# A minibinder against single-stranded DNA-binding protein

The target is single-stranded DNA-binding protein from Actinomycetes: MYDTQITLTGRVGGDVTLREIADGRAVATFRVACRPSRYRDGEWVNGATSWHTVKAWNRLARHAASSLHSGDPVVVHGRLVADVWERDGAPQTSFEVVASAVGHDLSQGTTSFTKAAPAESRDSASQVGGEAGEQAMRQGGQQGGEQGGQQAA

The starting minibinder has 83 residues: GAKRYTYRLSDDIEVKVVVTDDLDLFVDVYQGDLAGFMFFDYNTRELEKFTYKGDPEKVKRLQEYVYENFLKDFIERVIRENQ

Co-folded model of the target and the binder:
């Protein structure tokens, strides 16, 4: 396995976009603003803000869209996925993070937790991981159902 | 903690502002749906603008309208009150 995993902290920029895809999968897309600080000659100096695009799938997507708002402090863990193309004969690269976990950064404040409702009598729960769950893993991994059975939501 | 404000600038334009403890501003601009996003970095005094899917020129004009008619004054107030 050659996936690059990354953990980042920052603040959500812009509202979370949730989309339902034709095959029943859900994807949430949002950005995270990260601003590093460096200690220089006796004082802290902020660096430039960098922006990271984050995608989450299926149950995580729905929970993120319901929980995260612009400006929220967050921790994101997931796979770093590179997208490479050419522009004017030169290679271009952009990066996205396919999240496996997202949460509020409690070093910045408090939050309250609401347990996800159990999957009620729906046929997709009896189906393997739901087709959306399998798709969320396509980014370079195939861990059984990303939020699979242990989501216990 | 962060402070949140909502302003309606016209019948179809709504702006939500989050002011962080570091005094950065996260600014969502709605015209029906979310149309654009702006970020003000208090330390560098720079304003970044981001468009969502759609017509980039329309979003640019909307963001300019929001800046000139609301956000410029809001930013100046934040700076003045925290010097």
């Amino acid at each position: 396995m050659y996936d690059t995993q990354i953990t980042l902290t920052g603040r959500v920029g812009g509202d979370v976009t949730l989309r339902e895809i034709a095959d029943g999968r859900a994807v949430a897309t949002f950005r995270v603003a990260c601003r590093p600080s460096r200690y220089r000659d006796g004082e802290w100096v902020n660096g430039a803000t960098s922006w990271h695009t984050v995608k989450a799938w299926n149950r995580l997507a729905r929970h993120a869209a319901s929980s995260l708002h612009s400006g929220d402090p967050v921790v994101v863990h997931g796979r770093l996925v590179a997208d490479v193309w050419e522009r004017d004969g030169a290679p271009q690269t952009s990066f996205e993070v396919v999240a496996s976990a997202v949460g509020h950064d409690l070093s910045q404040g408090t939050t309250s937790f609401t347990k996800a409702a159990p999957a009620e009598s729906r046929d997709s729960a009896s189906q393997v991981g739901g087709e959306a769950g399998e798709q969320a893993m396509r980014q370079g991994g195939q861990q059984g159902g990303e939020q699979g059975g242990q989501q216990a939501a | 903690g962060a402070k949140r404000y909502t302003y309606r600038l016209s019948d179809d334009i709504e702006v939500k502002v989050v002011v962080t403890d570091d005094l950065d501003l996260f600014v969502d601009v709605y015209q029906g749906d979310l149309a654009g996003f702006m970020f003000f970095d208090y330390n560098t005094r720079e304003l970044e603008k981001f468009t969502y899917k759609g017509d980039p020129e329309k979003v640019k004009r909307l963001q300019e309208y929001v800046y000139e008619n609301f956000l410029k004054d809001f930013i100046e107030r934040v700076i003045r009150e925290n010097q």

The site is a set of target strands and adjoining loops. It includes Gly13, Gly14 and Trp51, along with the basic Arg11, Arg31 and Arg35, the acidic Asp15, and the stretch from Ser70 to Asp72. The binder faces it with strands of its own.

All structures here, and all gains, losses and ties, are computed rather than measured. Each candidate makes one change to the parent, the best design so far.

## Around the glycine loop

T20Q replaces the binder's Thr20, which rests against target Arg11 from strand 2. Modelled in complex with the target, the variant is seemingly a weaker binder. It has no reliable pose, but the longer side chain may be hard to accommodate.

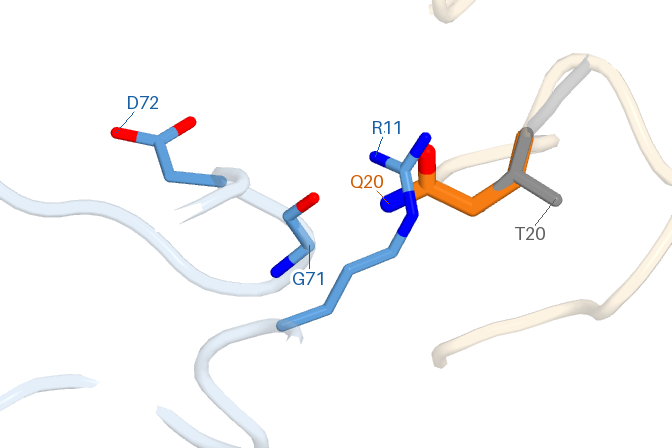
T20Q near target Arg11, Gly71 and Asp72, with the old side chain gray, the new one orange and target residues blue. Each close-up shows one of several predicted models, with close polar atoms joined by dashes; the text follows the consensus of the predictions, so the two can differ.

F37V alters strand 4, where the binder's Phe37 lies against target Gly13, Gly14 and Trp51. Binding is predicted to be severely impaired. No dependable placement emerges. Glycines leave their backbone open to a flat ring, and valine is probably too short to cover it.

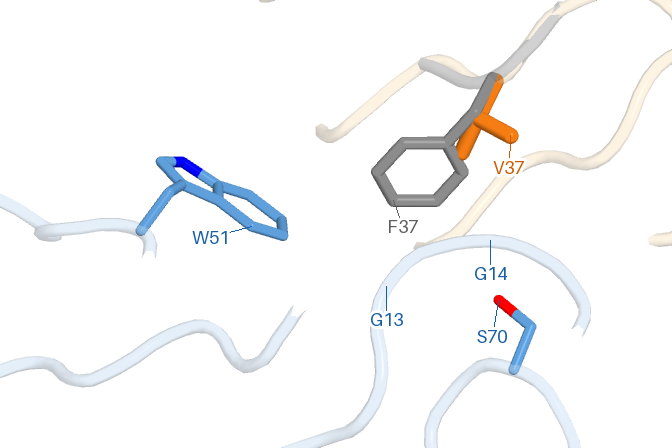
F37V with target Gly13, Gly14 and Trp51.

R4H changes the binder's Arg4 in strand 1, which forms a salt bridge with target Asp72 and a hydrogen bond to the backbone of target Ser70. Compared with the parent, it is predicted to reduce affinity. The new contacts are uncertain, and the short, mostly neutral histidine may simply fit this spot poorly.

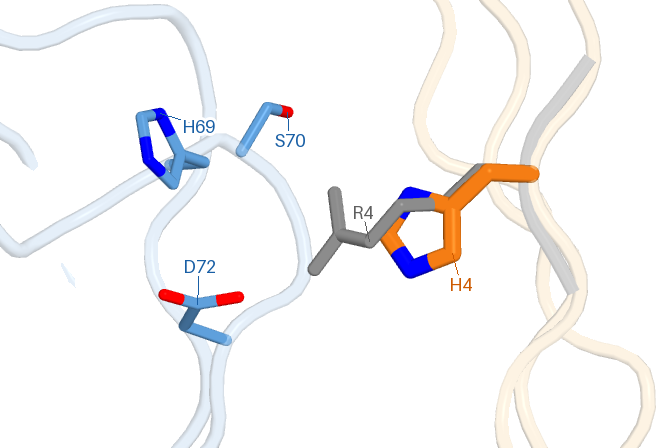
R4H with target His69, Ser70 and Asp72.

F37Y adds a hydroxyl to the binder ring that covers target Gly13, Gly14 and Trp51. The modelled variant appears to bind more weakly. Its pose is unresolved, but the hydroxyl may lack room or a hydrogen-bond partner.

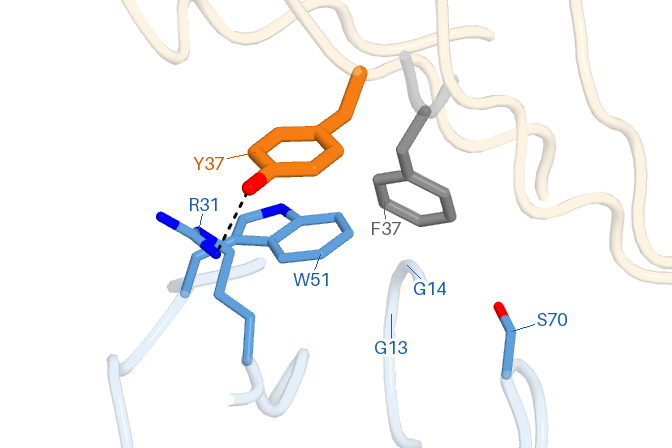
F37Y with target Gly13, Gly14, Arg31 and Trp51.

F26Y makes the same addition to the binder's Phe26 in strand 3, which touches target Arg11, Val12, Gly13 and Gly71. Binding under this change is expected to be impaired. The complex cannot be modelled with confidence, though a polar tip is plausibly costly to bury here.

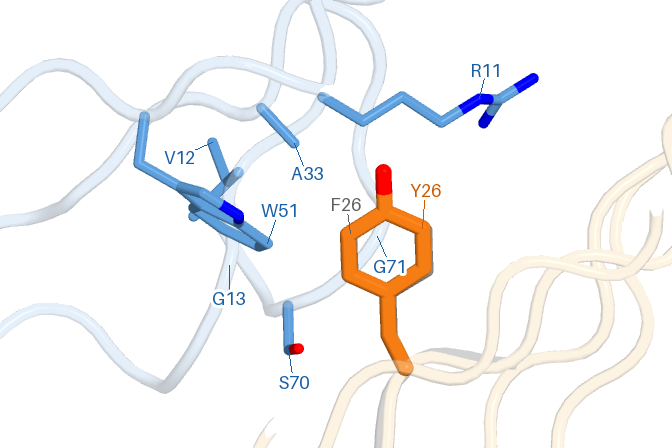
F26Y with target Arg11, Val12, Gly13 and Gly71.

F37N puts a small amide where the binder's ring meets target Gly13, Gly14 and Trp51. It is predicted to reduce affinity sharply, and no clear pose results. Valine and asparagine both cost more than tyrosine, which suggests that the ring itself matters most. The starting design remains the parent.

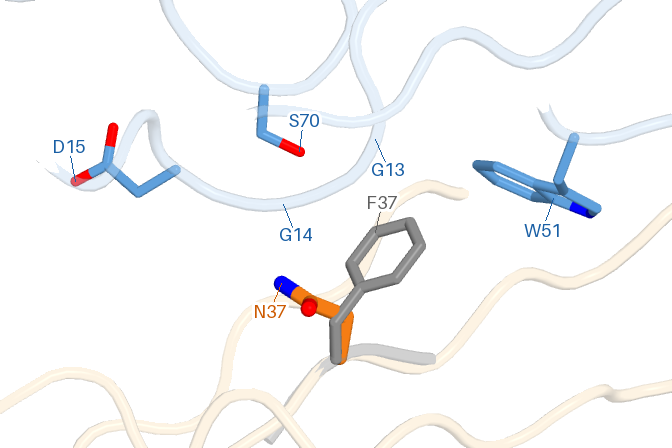
F37N with target Gly13, Gly14, Asp15 and Trp51.

## The binder's second and fifth strands

Y52Q replaces the binder's Tyr52 in strand 5, which only grazes target Gly13, Gly14, Asp15 and Thr17. Modelled with the target, the variant is seemingly a stronger binder. The glutamine sits against target Asp15 and hydrogen-bonds to its backbone and to target Thr17, while binder Leu34 gains contact with target Gly14. A flexible amide probably reaches polar partners that the rigid ring cannot. This candidate becomes the parent.

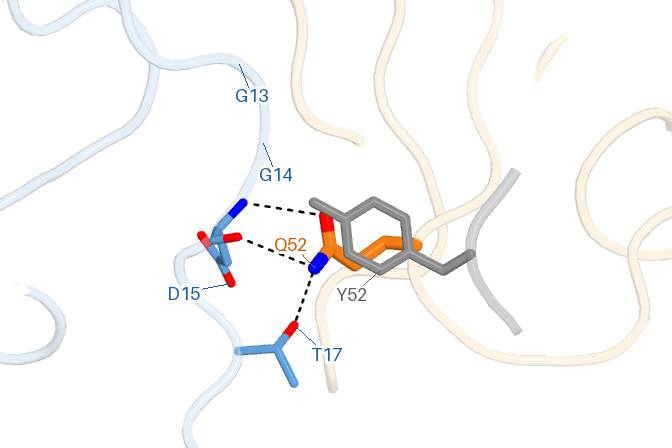
Y52Q with target Gly13, Gly14, Asp15 and Thr17.

T20Y puts a large ring in place of the binder threonine beside target Arg11. Binding is predicted to be impaired. The binder adopts a different pose, with the tyrosine lying against target Gly71 and hydrogen-bonding to its backbone. As with glutamine, size may be the difficulty, and a new hydrogen bond need not repay a rearranged interface.

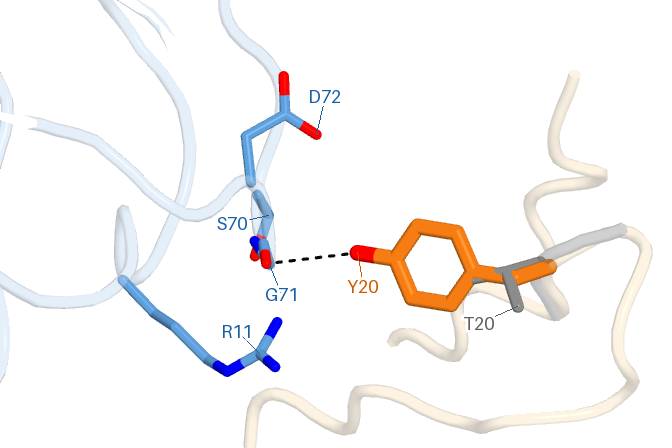
T20Y with target Arg11, Ser70, Gly71 and Asp72.

F50Y adds a hydroxyl to the binder's Phe50 in strand 5, which leans on target Arg31 and Trp51. Relative to the parent, predicted affinity falls steeply. No trustworthy pose shows why, but this ring too may sit where an extra polar atom is crowded or cut off from water.

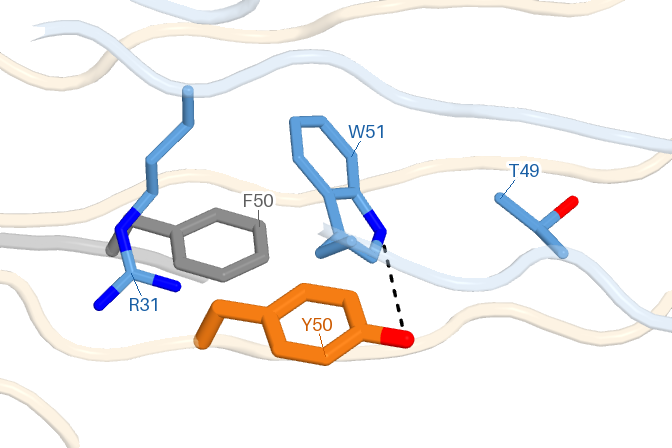
F50Y with target Arg31, Thr49 and Trp51.

V18Y enlarges the binder's Val18 in strand 2, which just brushes target Ser70 and Gly71. The modelled variant seems a far weaker binder and has no settled placement. Light contact need not mean spare room, and tyrosine may collide with the target or with its own neighbours.

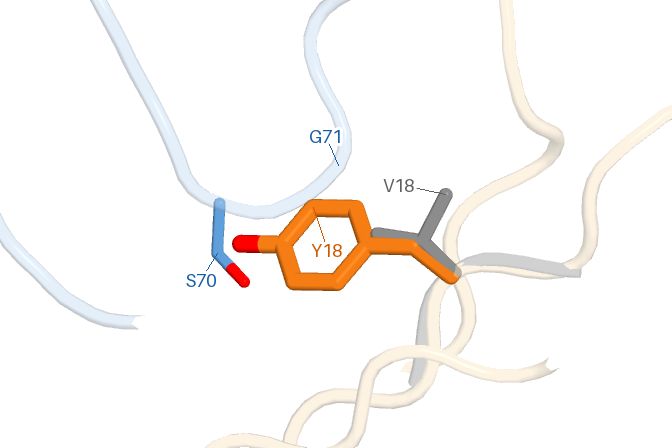
V18Y with target Ser70 and Gly71.

## Across the binder's sheet and its margins

A2M lengthens the binder's Ala2, a loop residue that scarcely reaches target Arg11. Binding under this change is predicted to improve. The methionine settles against target Gly71, and binder Phe37 picks up contact with target Arg31. The long nonpolar chain likely extends the buried surface. A2M joins Y52Q in the parent.

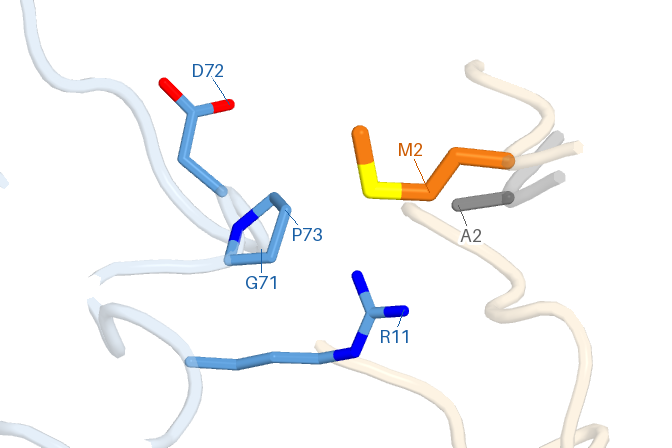
A2M with target Arg11, Gly71, Asp72 and Pro73.

D28S changes the binder's Asp28 in strand 3, which hydrogen-bonds to target Ser70 but lies near the like charge of target Asp15. It is predicted to reduce affinity greatly. Serine makes only glancing contact with target Gly14, Asp15 and Ser70. Elsewhere, binder Leu34 loses contact with target Gly14, and binder Phe39 with target Thr49. The aspartate's hydrogen bond apparently helps seat the sheet and outweighs any repulsion.

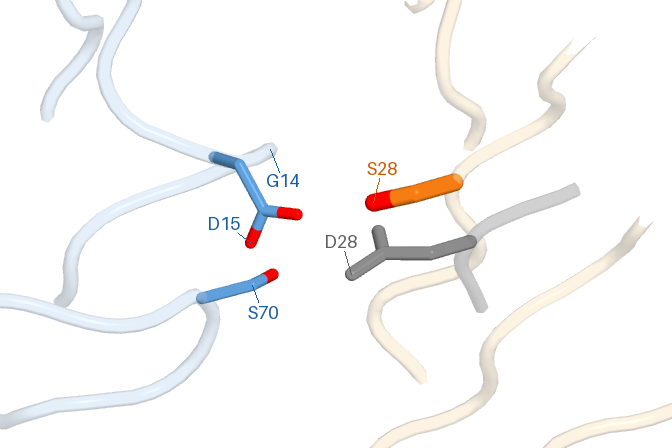
D28S with target Gly14, Asp15 and Ser70.

T51E places an acid in strand 5, where the binder's Thr51 hardly meets target Arg31. Modelled in the complex, the variant seems no different as a binder, and the parent is retained. Glutamate also only skims the arginine, so the opposite charges presumably never pair closely enough to matter.

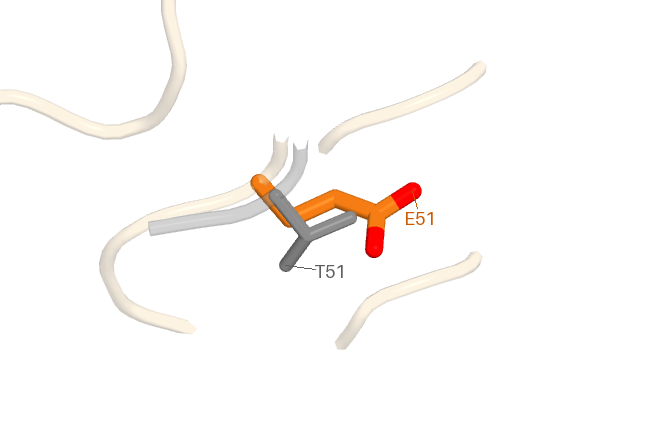
T51E, with no target residue near enough to be drawn.

L34M replaces the binder's Leu34 in strand 4, which contacts target Gly14 and Asp15. Predicted binding is greatly improved. The methionine itself has no steady contact with the target. Binder Tyr30 now rests against target Asp15 and binder Gln52 hydrogen-bonds to target Arg31, while binder Phe37 loses its contact with that arginine. Removing the branched side chain may let neighbours settle, but the contacts do not explain so large a gain. The change is carried forward.

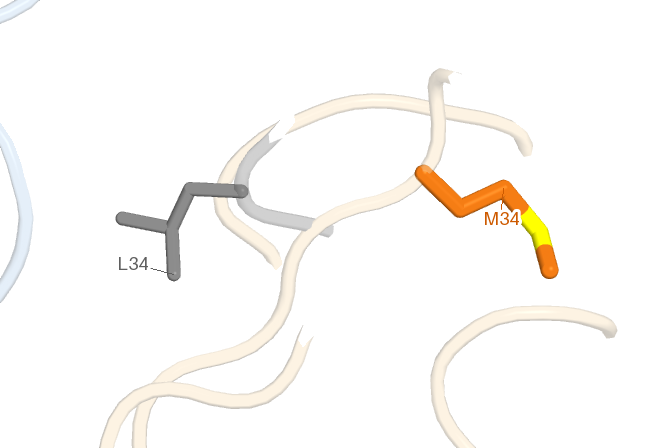
L34M, with no target residue close enough to show.

F26Q swaps a ring for an amide at the binder's Phe26, which in this parent touches target Arg11, Val12, Gly13, Ala33 and Gly71. It is predicted to lower affinity drastically, and the pose is left uncertain. The penalty is larger than for tyrosine in the earlier parent, consistent with a patch that favors a broad nonpolar ring.

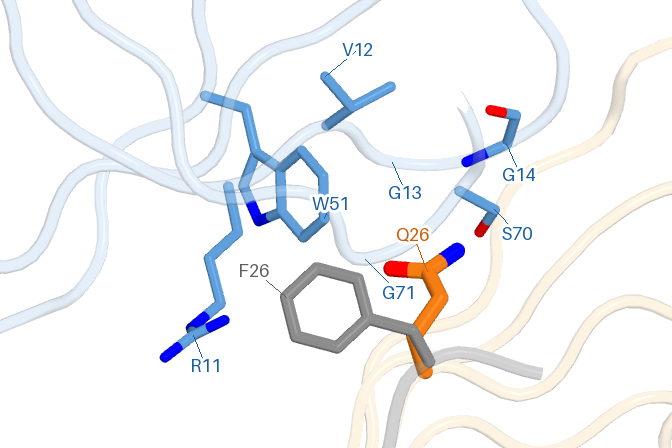
F26Q with target Arg11, Val12, Gly13 and Gly71.

R4Y replaces the binder arginine that pairs with target Asp72 and bonds to the backbone of target Ser70. The modelled variant seems to bind about as well as the parent, which is kept. The pose shifts, and the tyrosine holds no lasting contact with the target. The arginine's bonds thus appear dispensable in at least one arrangement, although the contacts do not explain why tyrosine is tolerated and histidine is not.

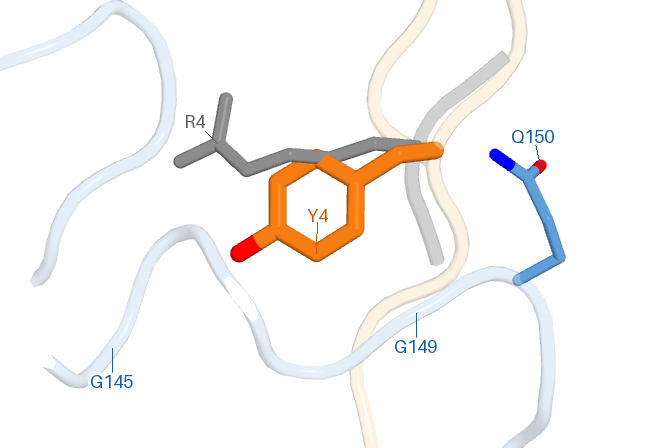
R4Y, with the old binder laid onto the new pose, beside target Gly145, Gly149 and Gln150.

## The whole interface

The best design overall carries A2M/L34M/Y52Q and is predicted to bind far better than the start, with a confidently modelled interface.

Its sequence is: GMKRYTYRLSDDIEVKVVVTDDLDLFVDVYQGDMAGFMFFDYNTRELEKFTQKGDPEKVKRLQEYVYENFLKDFIERVIRENQ

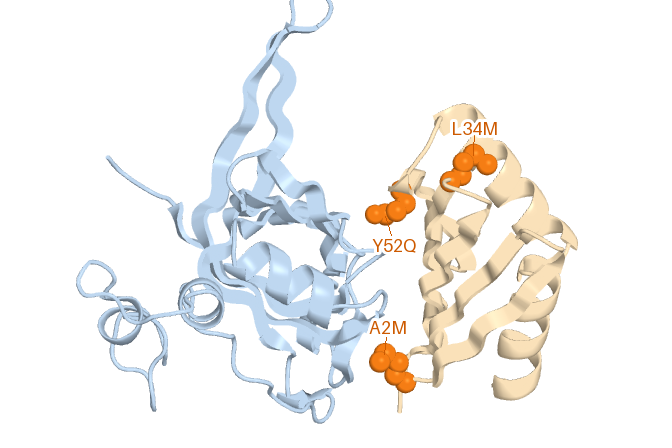
The final complex, with the target pale blue, the binder pale orange and the side chains of A2M/L34M/Y52Q as orange spheres.

The predictions favor a core of phenylalanines at binder positions 26, 37 and 50, covering the target's glycine loop, Trp51 and the neighbouring Arg11 and Arg31. Tyrosine is disfavored at all three, and losing the ring at 26 or 37 costs still more.

Around that core, they favor polar side chains that reach a partner: binder Asp28 for target Ser70, and binder Gln52 for target Asp15, Thr17 and Arg31. Binder Arg4 pairs with target Asp72, although tyrosine does about as well there. Binder Asp22, Asp24 and Asp41 form modelled salt bridges with target Arg35, but no candidate tests them.

At the margins, the predictions favor methionine at binder positions 2 and 34, the first for apparent direct packing and the second probably for an indirect effect. An acid at position 51 brings no expected gain. The changes to avoid are bulkier side chains at binder positions 18 and 20, histidine at 4, serine at 28, and polar or smaller replacements for the core rings.